The target is a DUF3806 domain-containing protein from Nocardia: MGEDRPYSEFELRRLAKQQVSPEFRAWLDREVDDLARLLHVVPRLAELDDPWTVDGLAAIEDAALVRFPNPGETVTDDEMAYLALCARGIGHTYLRAMGVGKWVWVQILDGNPIGAALEFPGIGVYVDPEESIRRVIFGREPATLARELHTLITWDTPVCP

The starting design is a 65-residue minibinder: MPDGVAEHIFYKPGDEIVLALRADGVNDLSEEELQEIVDRELPDYEIYKVKRKEDHVLAFLRKRR

The two are predicted to dock like this:
């Protein structure tokens, strides 16, 4: 019956080609400037001794909830840019907390554009921090990002007896 | 969202997804009961694996064949 499908040789070659694309390289090259911009637009994050921690995730959440008090189906270019900055900060924090993993350039779903996602050894899923911040603004539950990070940290840990 | 059981969504290669499901008593639900929750939001998907954690369930989904 249906089971996990391994990547075909075609899919592996396509994936490898995407990782060396000029678009991904440019996206990676903007990270330092974009993280600095995030600190500028989320002042509470800039006040932390180390912004790329769970406290930083809470600061990003709080800022996004204020910025998007009534999120709608359509977003402006400025709103998309703000969410993209949040996504960089979230992903940076997750990579530091996990101690492993990397950004990858992938088409996660058919019909979606290629974009940045996180890949962690042993987890076998892509984490999309833009989806993570959308979960914050539409779900509006406290500590959404911290719980997502906890889900990743505990992915392979069984329930303790 | 009114039935906010599915808190996080993760994507696998090949149009598969993983849901982190959080709600009181979710770990006590059978795979059939979990599938009923999935059917309400993602009727084109079936559960093929479940990992149960202390405070959530990971439901591994693929499109129905």
């Amino acid at each position: 019956m249906g089971e996990d499908r391994p990547y075909s040789e075609f899919e592996l070659r396509r994936l490898a080609k995407q990782q060396v694309s000029p678009e991904f390289r440019a996206w990676l090259d903007r990270e330092v400037d974009d993280l600095a911009r995030l600190l500028h637009v989320v002042p509470r994050l800039a006040e932390l001794d180390d912004p790329w921690t769970v406290d930083g995730l809470a600061a990003i959440e709080d800022a996004a909830l204020v910025r998007f008090p009534n999120p709608g189906e359509t977003v402006t270019d400025d709103e998309m840019a703000y969410l993209a900055l949040c996504a960089r900060g979230i992903g940076h924090t997750y990579l530091r907390a996990m101690g492993v993993g990397k950004w990858v350039w992938v088409q996660i779903l058919d019909g979606n554009p290629i974009g940045a996602a996180l890949e962690f050894p042993g987890i076998g899923v892509y984490v999309d921090p833009e989806e993570s911040i959308r979960r914050v603004i539409f779900g509006r539950e406290p500590a959404t990002l911290a719980r997502e990070l906890h889900t990743l940290i505990t992915w392979d840990t069984p329930v303790c007896p | 969202m009114p039935d906010g059981v599915a808190e996080h969504i993760f994507y696998k290669p090949g149009d598969e997804i993983v849901l982190a499901l959080r709600a009181d008593g979710v770990n006590d639900l059978s795979e059939e009961e979990l599938q009923e929750i999935v059917d309400r939001e993602l009727p084109d998907y079936e559960i093929y694996k479940v990992k149960r954690k202390e405070d959530h369930v990971l439901a591994f989904l693929r499109k129905r064949r």

The binder's first strand pairs with a target strand through a backbone hydrogen bond from binder Y11 to target Y126. Beside it, target V125, V127, L152 and W155 form a hydrophobic patch between strand and helix. Around this lie the target's basic R135 and R147 and loops carrying the acidic D4 and D110.

Every structure and outcome here is computed, and none is measured. Each step mutates the running best and is compared with it.

## Step 1: F10->I and E54->V

Binder F10, on strand 1, touches target V125, V127, E148, T151, L152 and W155, while loop residue E54 only grazes target V159. The predicted effect is negative. I10 reaches just V125 and W155 on the target, and V54 stays marginal. An underfilled patch is the likely cause, though the mutations are not separated.

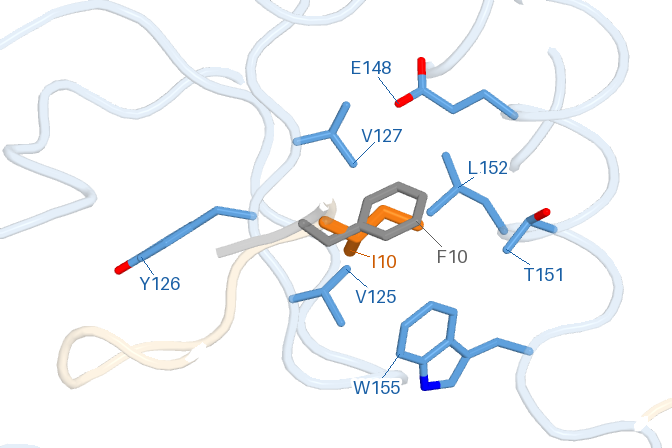
F10->I beside target V125, V127, L152 and W155, with the old side chain gray, the new one orange and target residues blue. Throughout, dashed lines are the polar contacts of just the one model drawn; the description keeps to bonds found in a majority of the models.

## Step 2: R62->K

On strand 4, binder R62 rests against target G2. Predicted affinity hardly moves. The lysine has no lasting contact, so touching the target's N-terminus seems to matter little. The starting design stays.

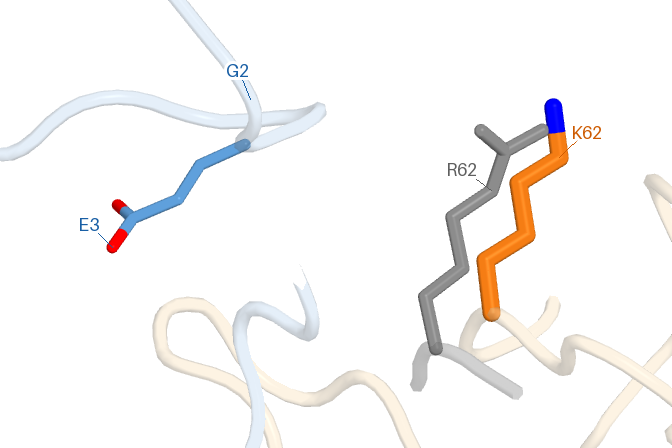
R62->K near target G2 and E3.

## Step 3: F10->P and E16->K

Binder F10 fills the hydrophobic patch, and E16 on strand 2 sits near the like-charged target D4. This variant comes out far behind in the prediction, with no reliable placement on the target. Proline removes both the aromatic ring and a backbone NH, plausibly disrupting the strand, but E16->K may contribute.

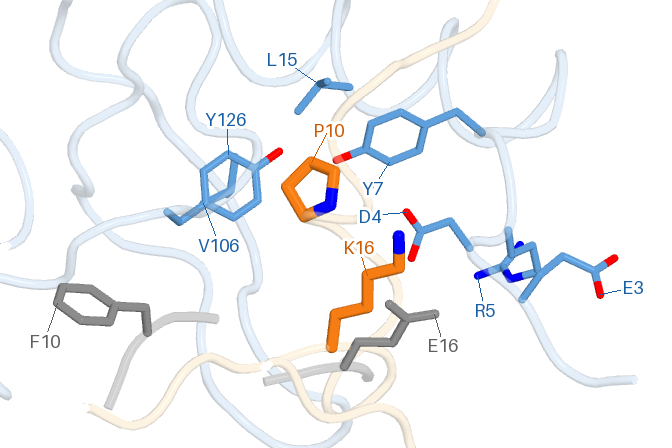
F10->P and E16->K overlaid on the earlier pose, with target D4, R5, Y7 and Y126.

## Step 4: K53->L

From a binder loop, K53 hydrogen-bonds to the backbone of target T154, W155 and T157 and leans on W155. The leucine version is expected to be a weaker binder. It touches target W155 and T157, but its side chain cannot donate hydrogen bonds, which the end of this target helix probably favors.

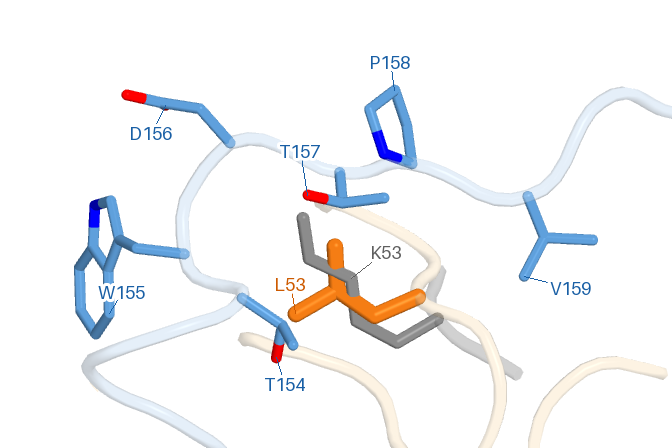
K53->L beside target T154, W155 and T157.

## Step 5: H8->K

Binder H8, on strand 1, lies against target R147 and E148 and hydrogen-bonds to the backbone of target T144. Predicted affinity falls. Lysine keeps the hydrogen bond but loses the packing and puts a positive charge near target R135 and R147, suggesting repulsion.

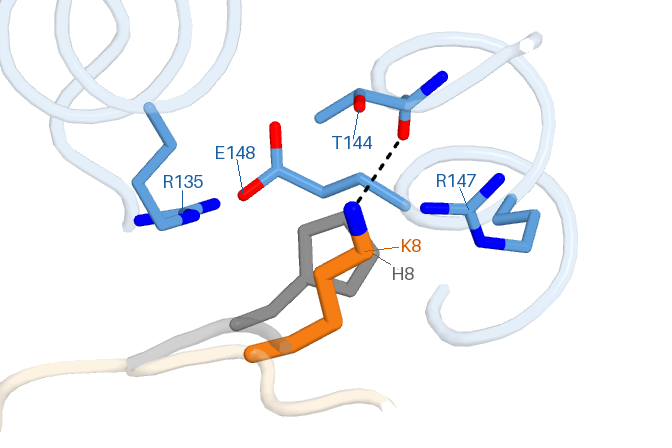
H8->K among target R135, T144, R147 and E148.

## Step 6: D15->P and V18->E

Binder loop residue D15 is near the similarly charged target D110, and V18 on strand 2 touches target W155. The pair comes out behind in the prediction, and its binding geometry is uncertain. A carboxylate against the tryptophan could be costly, as could a proline-constrained loop.

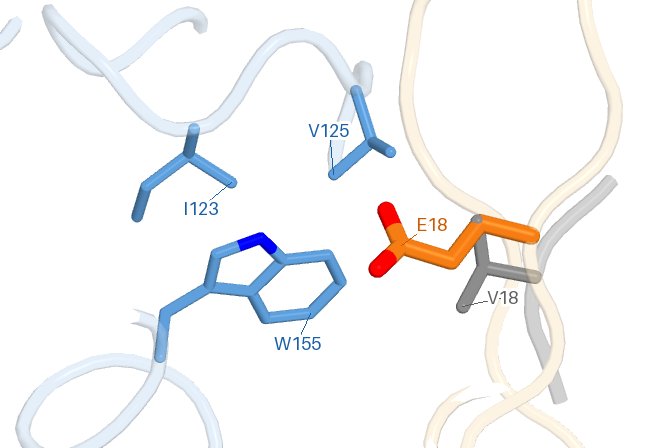
V18->E overlaid on the earlier pose, near target I123, V125 and W155.

## Step 7: Y48->K and H56->S

Binder Y48, on strand 3, brushes target D4, and loop residue H56 contacts target T151. The prediction is essentially unchanged, and neither mutation is kept. Both new side chains lack stable target contacts, so the old ones look dispensable.

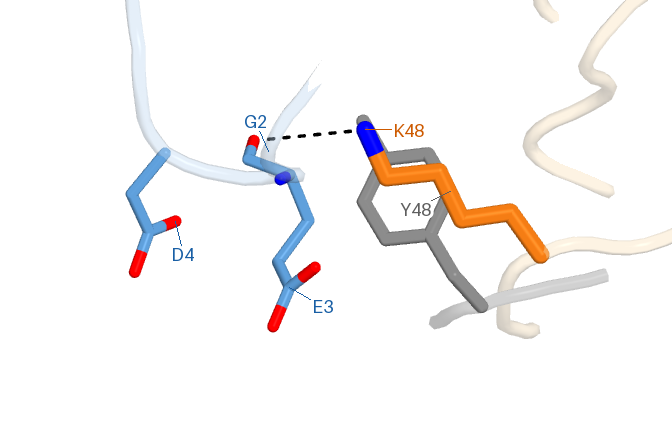
Y48->K near target G2, E3 and D4.

## Step 8: R22->Y

Binder R22, on strand 2, hydrogen-bonds to target T151 and the backbone of target R147, while lying against that arginine's positive side chain. Predicted affinity rises sharply, and this becomes the running best.

Y22 preserves both hydrogen bonds and the packing, and also reaches target H150. The likely benefit is that a neutral ring does the same job without charge repulsion. Nearby, target R147 gains contact with binder A6 and loses its salt bridge to binder E7.

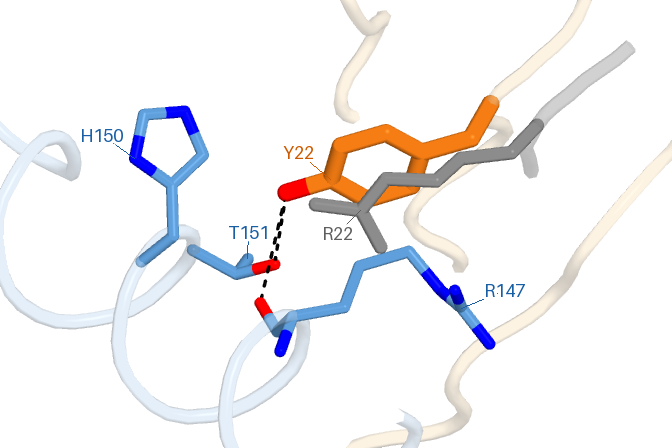
R22->Y beside target R147, H150 and T151.

## Step 9: H8->S and K53->H

Binder H8 now touches target T144, R147 and E148, and K53 holds the target backbone around W155. The variant draws level in the prediction and is not kept. S8 makes only glancing contact, while H53 retains a hydrogen bond to target T154 and touches target W155 and P158. Both may be tolerated, or their effects may cancel.

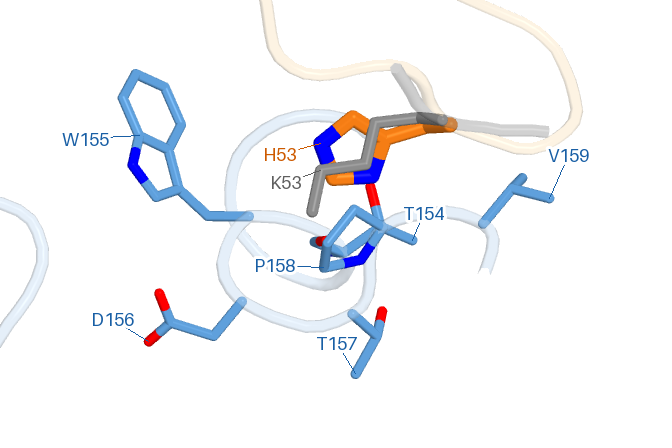
K53->H beside target T154, W155 and P158.

## Step 10: K63->R

Binder K63, on strand 4, has no persistent target contact. The predicted effect is neutral. Arginine finds no partner either and carries the same charge, so K63 stays with little apparently at stake.

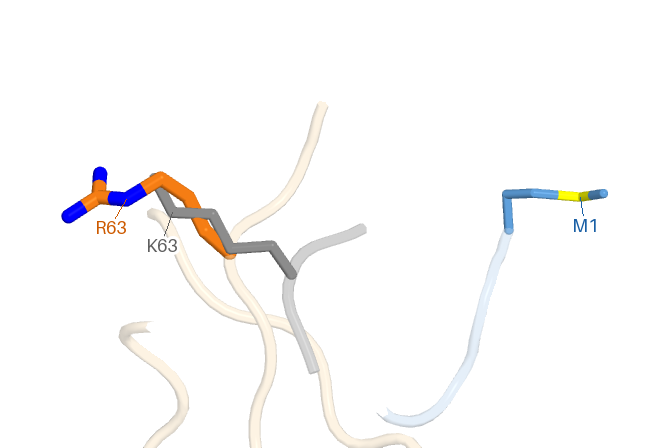
K63->R with target M1.

## Step 11: F10->M and G14->L

Binder F10 spans the hydrophobic patch, whereas loop residue G14 has no regular partner. Predicted affinity falls steeply. M10 loses target V127 and E148, and L14 picks up target Y7. Methionine may fill the patch less well, or the loop may need glycine's flexibility; this step cannot distinguish the two.

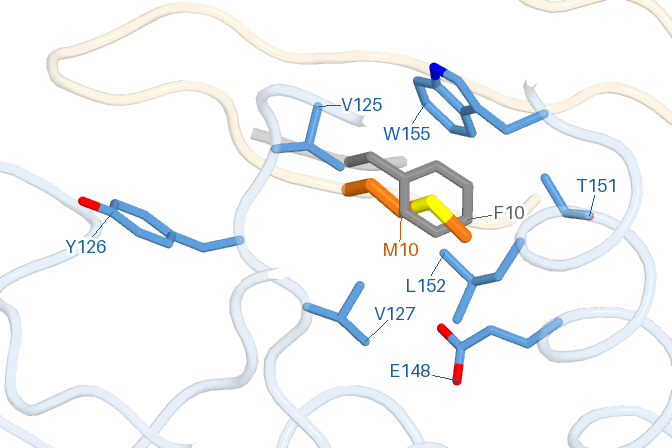
F10->M among target V125, V127, E148, L152 and W155.

## Step 12: R64->H

Near the binder's C-terminus, R64 does not engage the target. Binding is expected to be about as strong with histidine. It too stays off the interface, which probably explains the tie, and R64 remains.

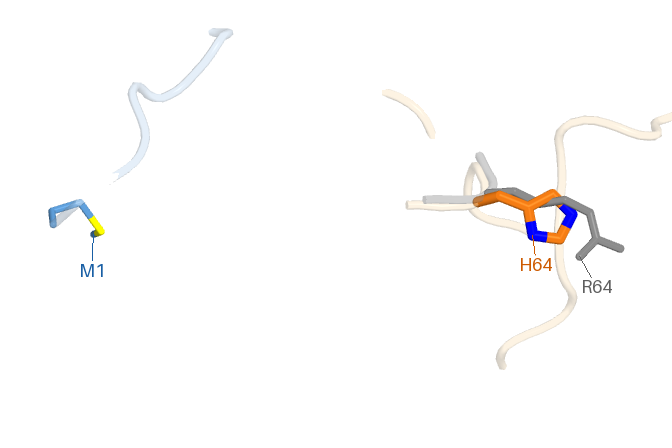
R64->H with target M1.

## Step 13: L58->V and R62->K

Both sit on binder strand 4, where L58 touches target W155 and R62 currently has no stable contact. The result is expected to be a weaker binder. V58 still reaches that tryptophan, but binder K53 stops packing against it. Since R62->K was neutral earlier, the shorter valine is the likelier cause.

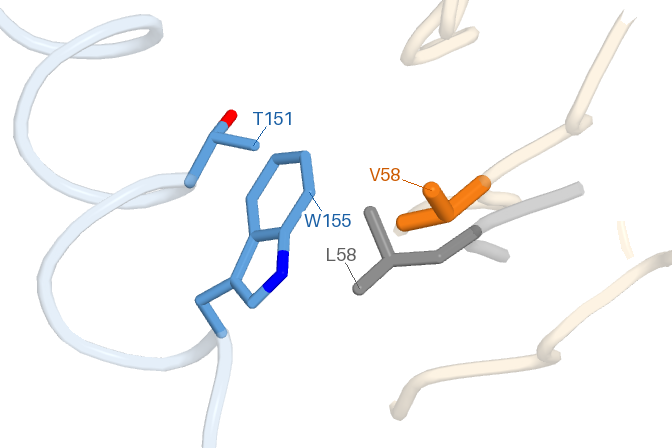
L58->V beside target T151 and W155.

## Step 14: H8->S and D15->N

Binder H8 contacts target T144, R147 and E148, with a hydrogen bond to R147, while D15 has no firm partner. The predicted effect is positive, and both mutations join Y22 in the running best.

S8 rests on target E148, and N15 hydrogen-bonds to the side chain and backbone of target D110. Salt bridges also appear from binder E7 to target R135 and from binder K12 to target D4. A neutral amide plausibly suits the acidic loop better than a carboxylate, although neither mutation is tested alone.

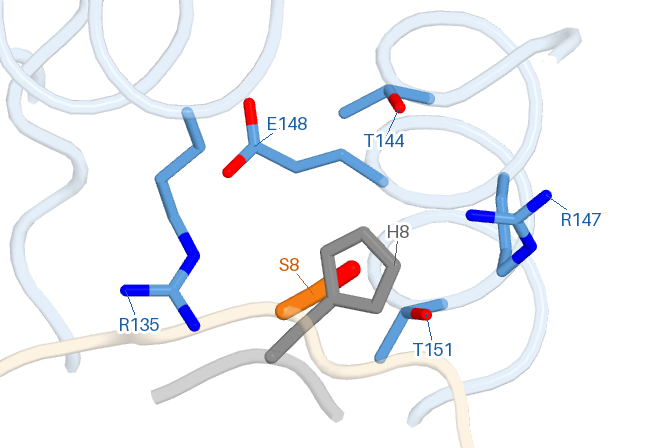
H8->S among target T144, R147 and E148.

## Step 15: A6->I and K53->Y

Binder A6, on strand 1, touches target R147, and K53 bonds to the backbone of target T154, W155 and T157. Together the mutations come out behind in the prediction. I6 trades its packing for a backbone hydrogen bond to target R135, and binder E7 switches from that arginine to target R147. Y53 hydrogen-bonds only to target W155. Either rearrangement could be responsible.

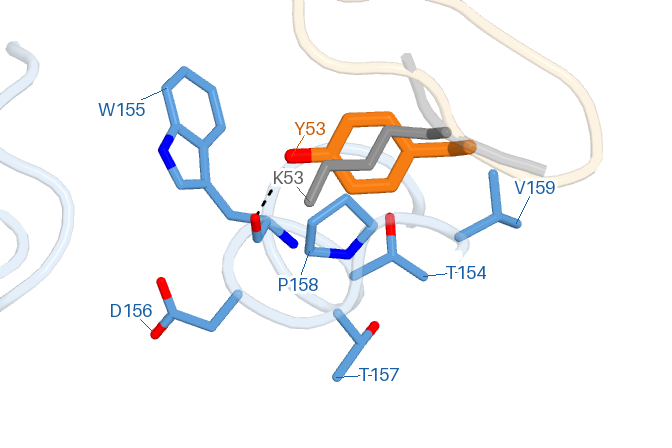
K53->Y beside target T154, W155, T157 and P158.

## Step 16: K53->Y

Now binder K53, with those same backbone bonds, changes alone. Predicted affinity holds steady, and lysine is retained. Y53 bonds to the backbone of target W155 and lies along target W155, T157 and P158, perhaps offsetting the lost hydrogen bonds. This points to A6->I, alone or in combination, as the problem in step 15.

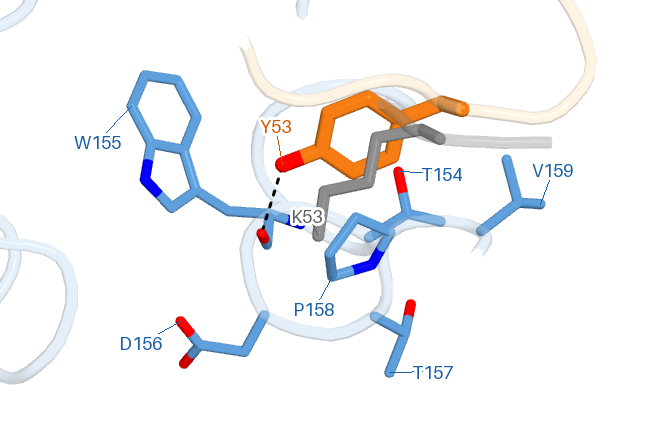
K53->Y with target W155, T157 and P158.

## Step 17: K12->A

On strand 1, binder K12 forms a salt bridge with target D4. The mutation has a negative predicted effect. Alanine only skims target G124 and V125, and binder N15 loses part of its hold on target D110. The missing charge pair is the simplest explanation.

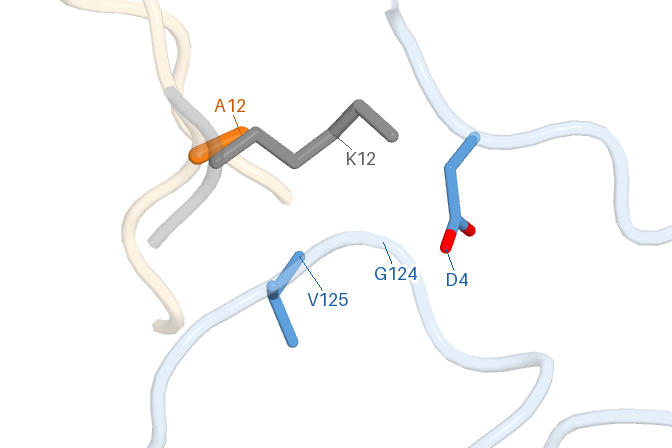
K12->A near target D4, G124 and V125.

## Step 18: K12->A and N15->D

Binder K12 pairs with target D4, and N15 hydrogen-bonds to target D110. Predicted affinity falls. Both interactions disappear, as does the bridge from binder E7 to target R135. Aspartate probably suits the acidic loop poorly, but K12->A is unfavorable by itself, so the share of N15->D is unclear.

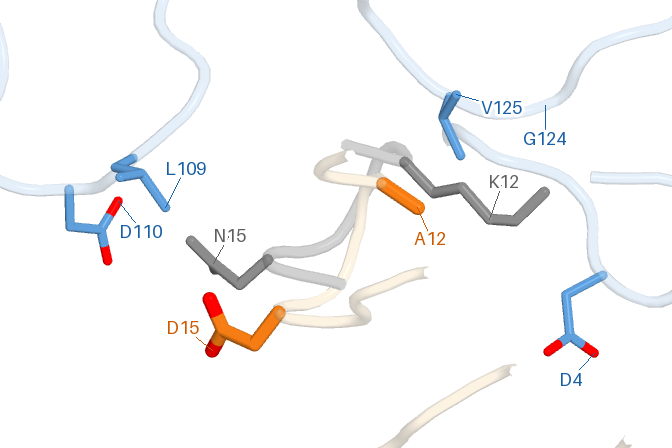
K12->A and N15->D near target D4, L109 and D110.

## What this target wants

The overall best carries H8->S, D15->N and R22->Y, and comes out far ahead of the start in the prediction, with a confidently modelled interface: MPDGVAESIFYKPGNEIVLALYADGVNDLSEEELQEIVDRELPDYEIYKVKRKEDHVLAFLRKRR

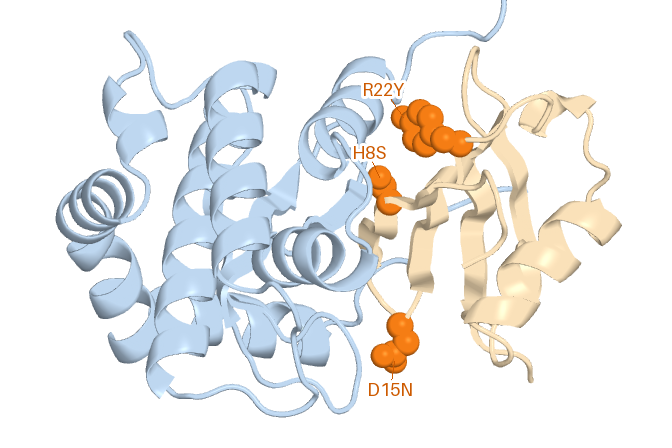
The final complex, with the target pale blue, the binder pale orange and side chains changed from the start as orange spheres.

The predictions favor a binder strand paired with target Y126, with phenylalanine at position 10 filling the neighboring patch and the hydrophobic V18, L58 and F60 around target W155. The clearest single gain is tyrosine at binder position 22, a neutral, hydrogen-bonding ring beside target R147.

At the rim, they favor binder K12 opposite target D4 and, as a pair, S8 by target E148 and N15 by target D110. Binder position 53 appears to need a hydrogen-bond donor for the target backbone: lysine or tyrosine, and possibly histidine.

They disfavor positive charge at binder positions 8 and 22, leucine at 53 and alanine at 12. Replacing F10, charging V18, shortening L58 and enlarging A6 also look risky, though each is seen only alongside another mutation.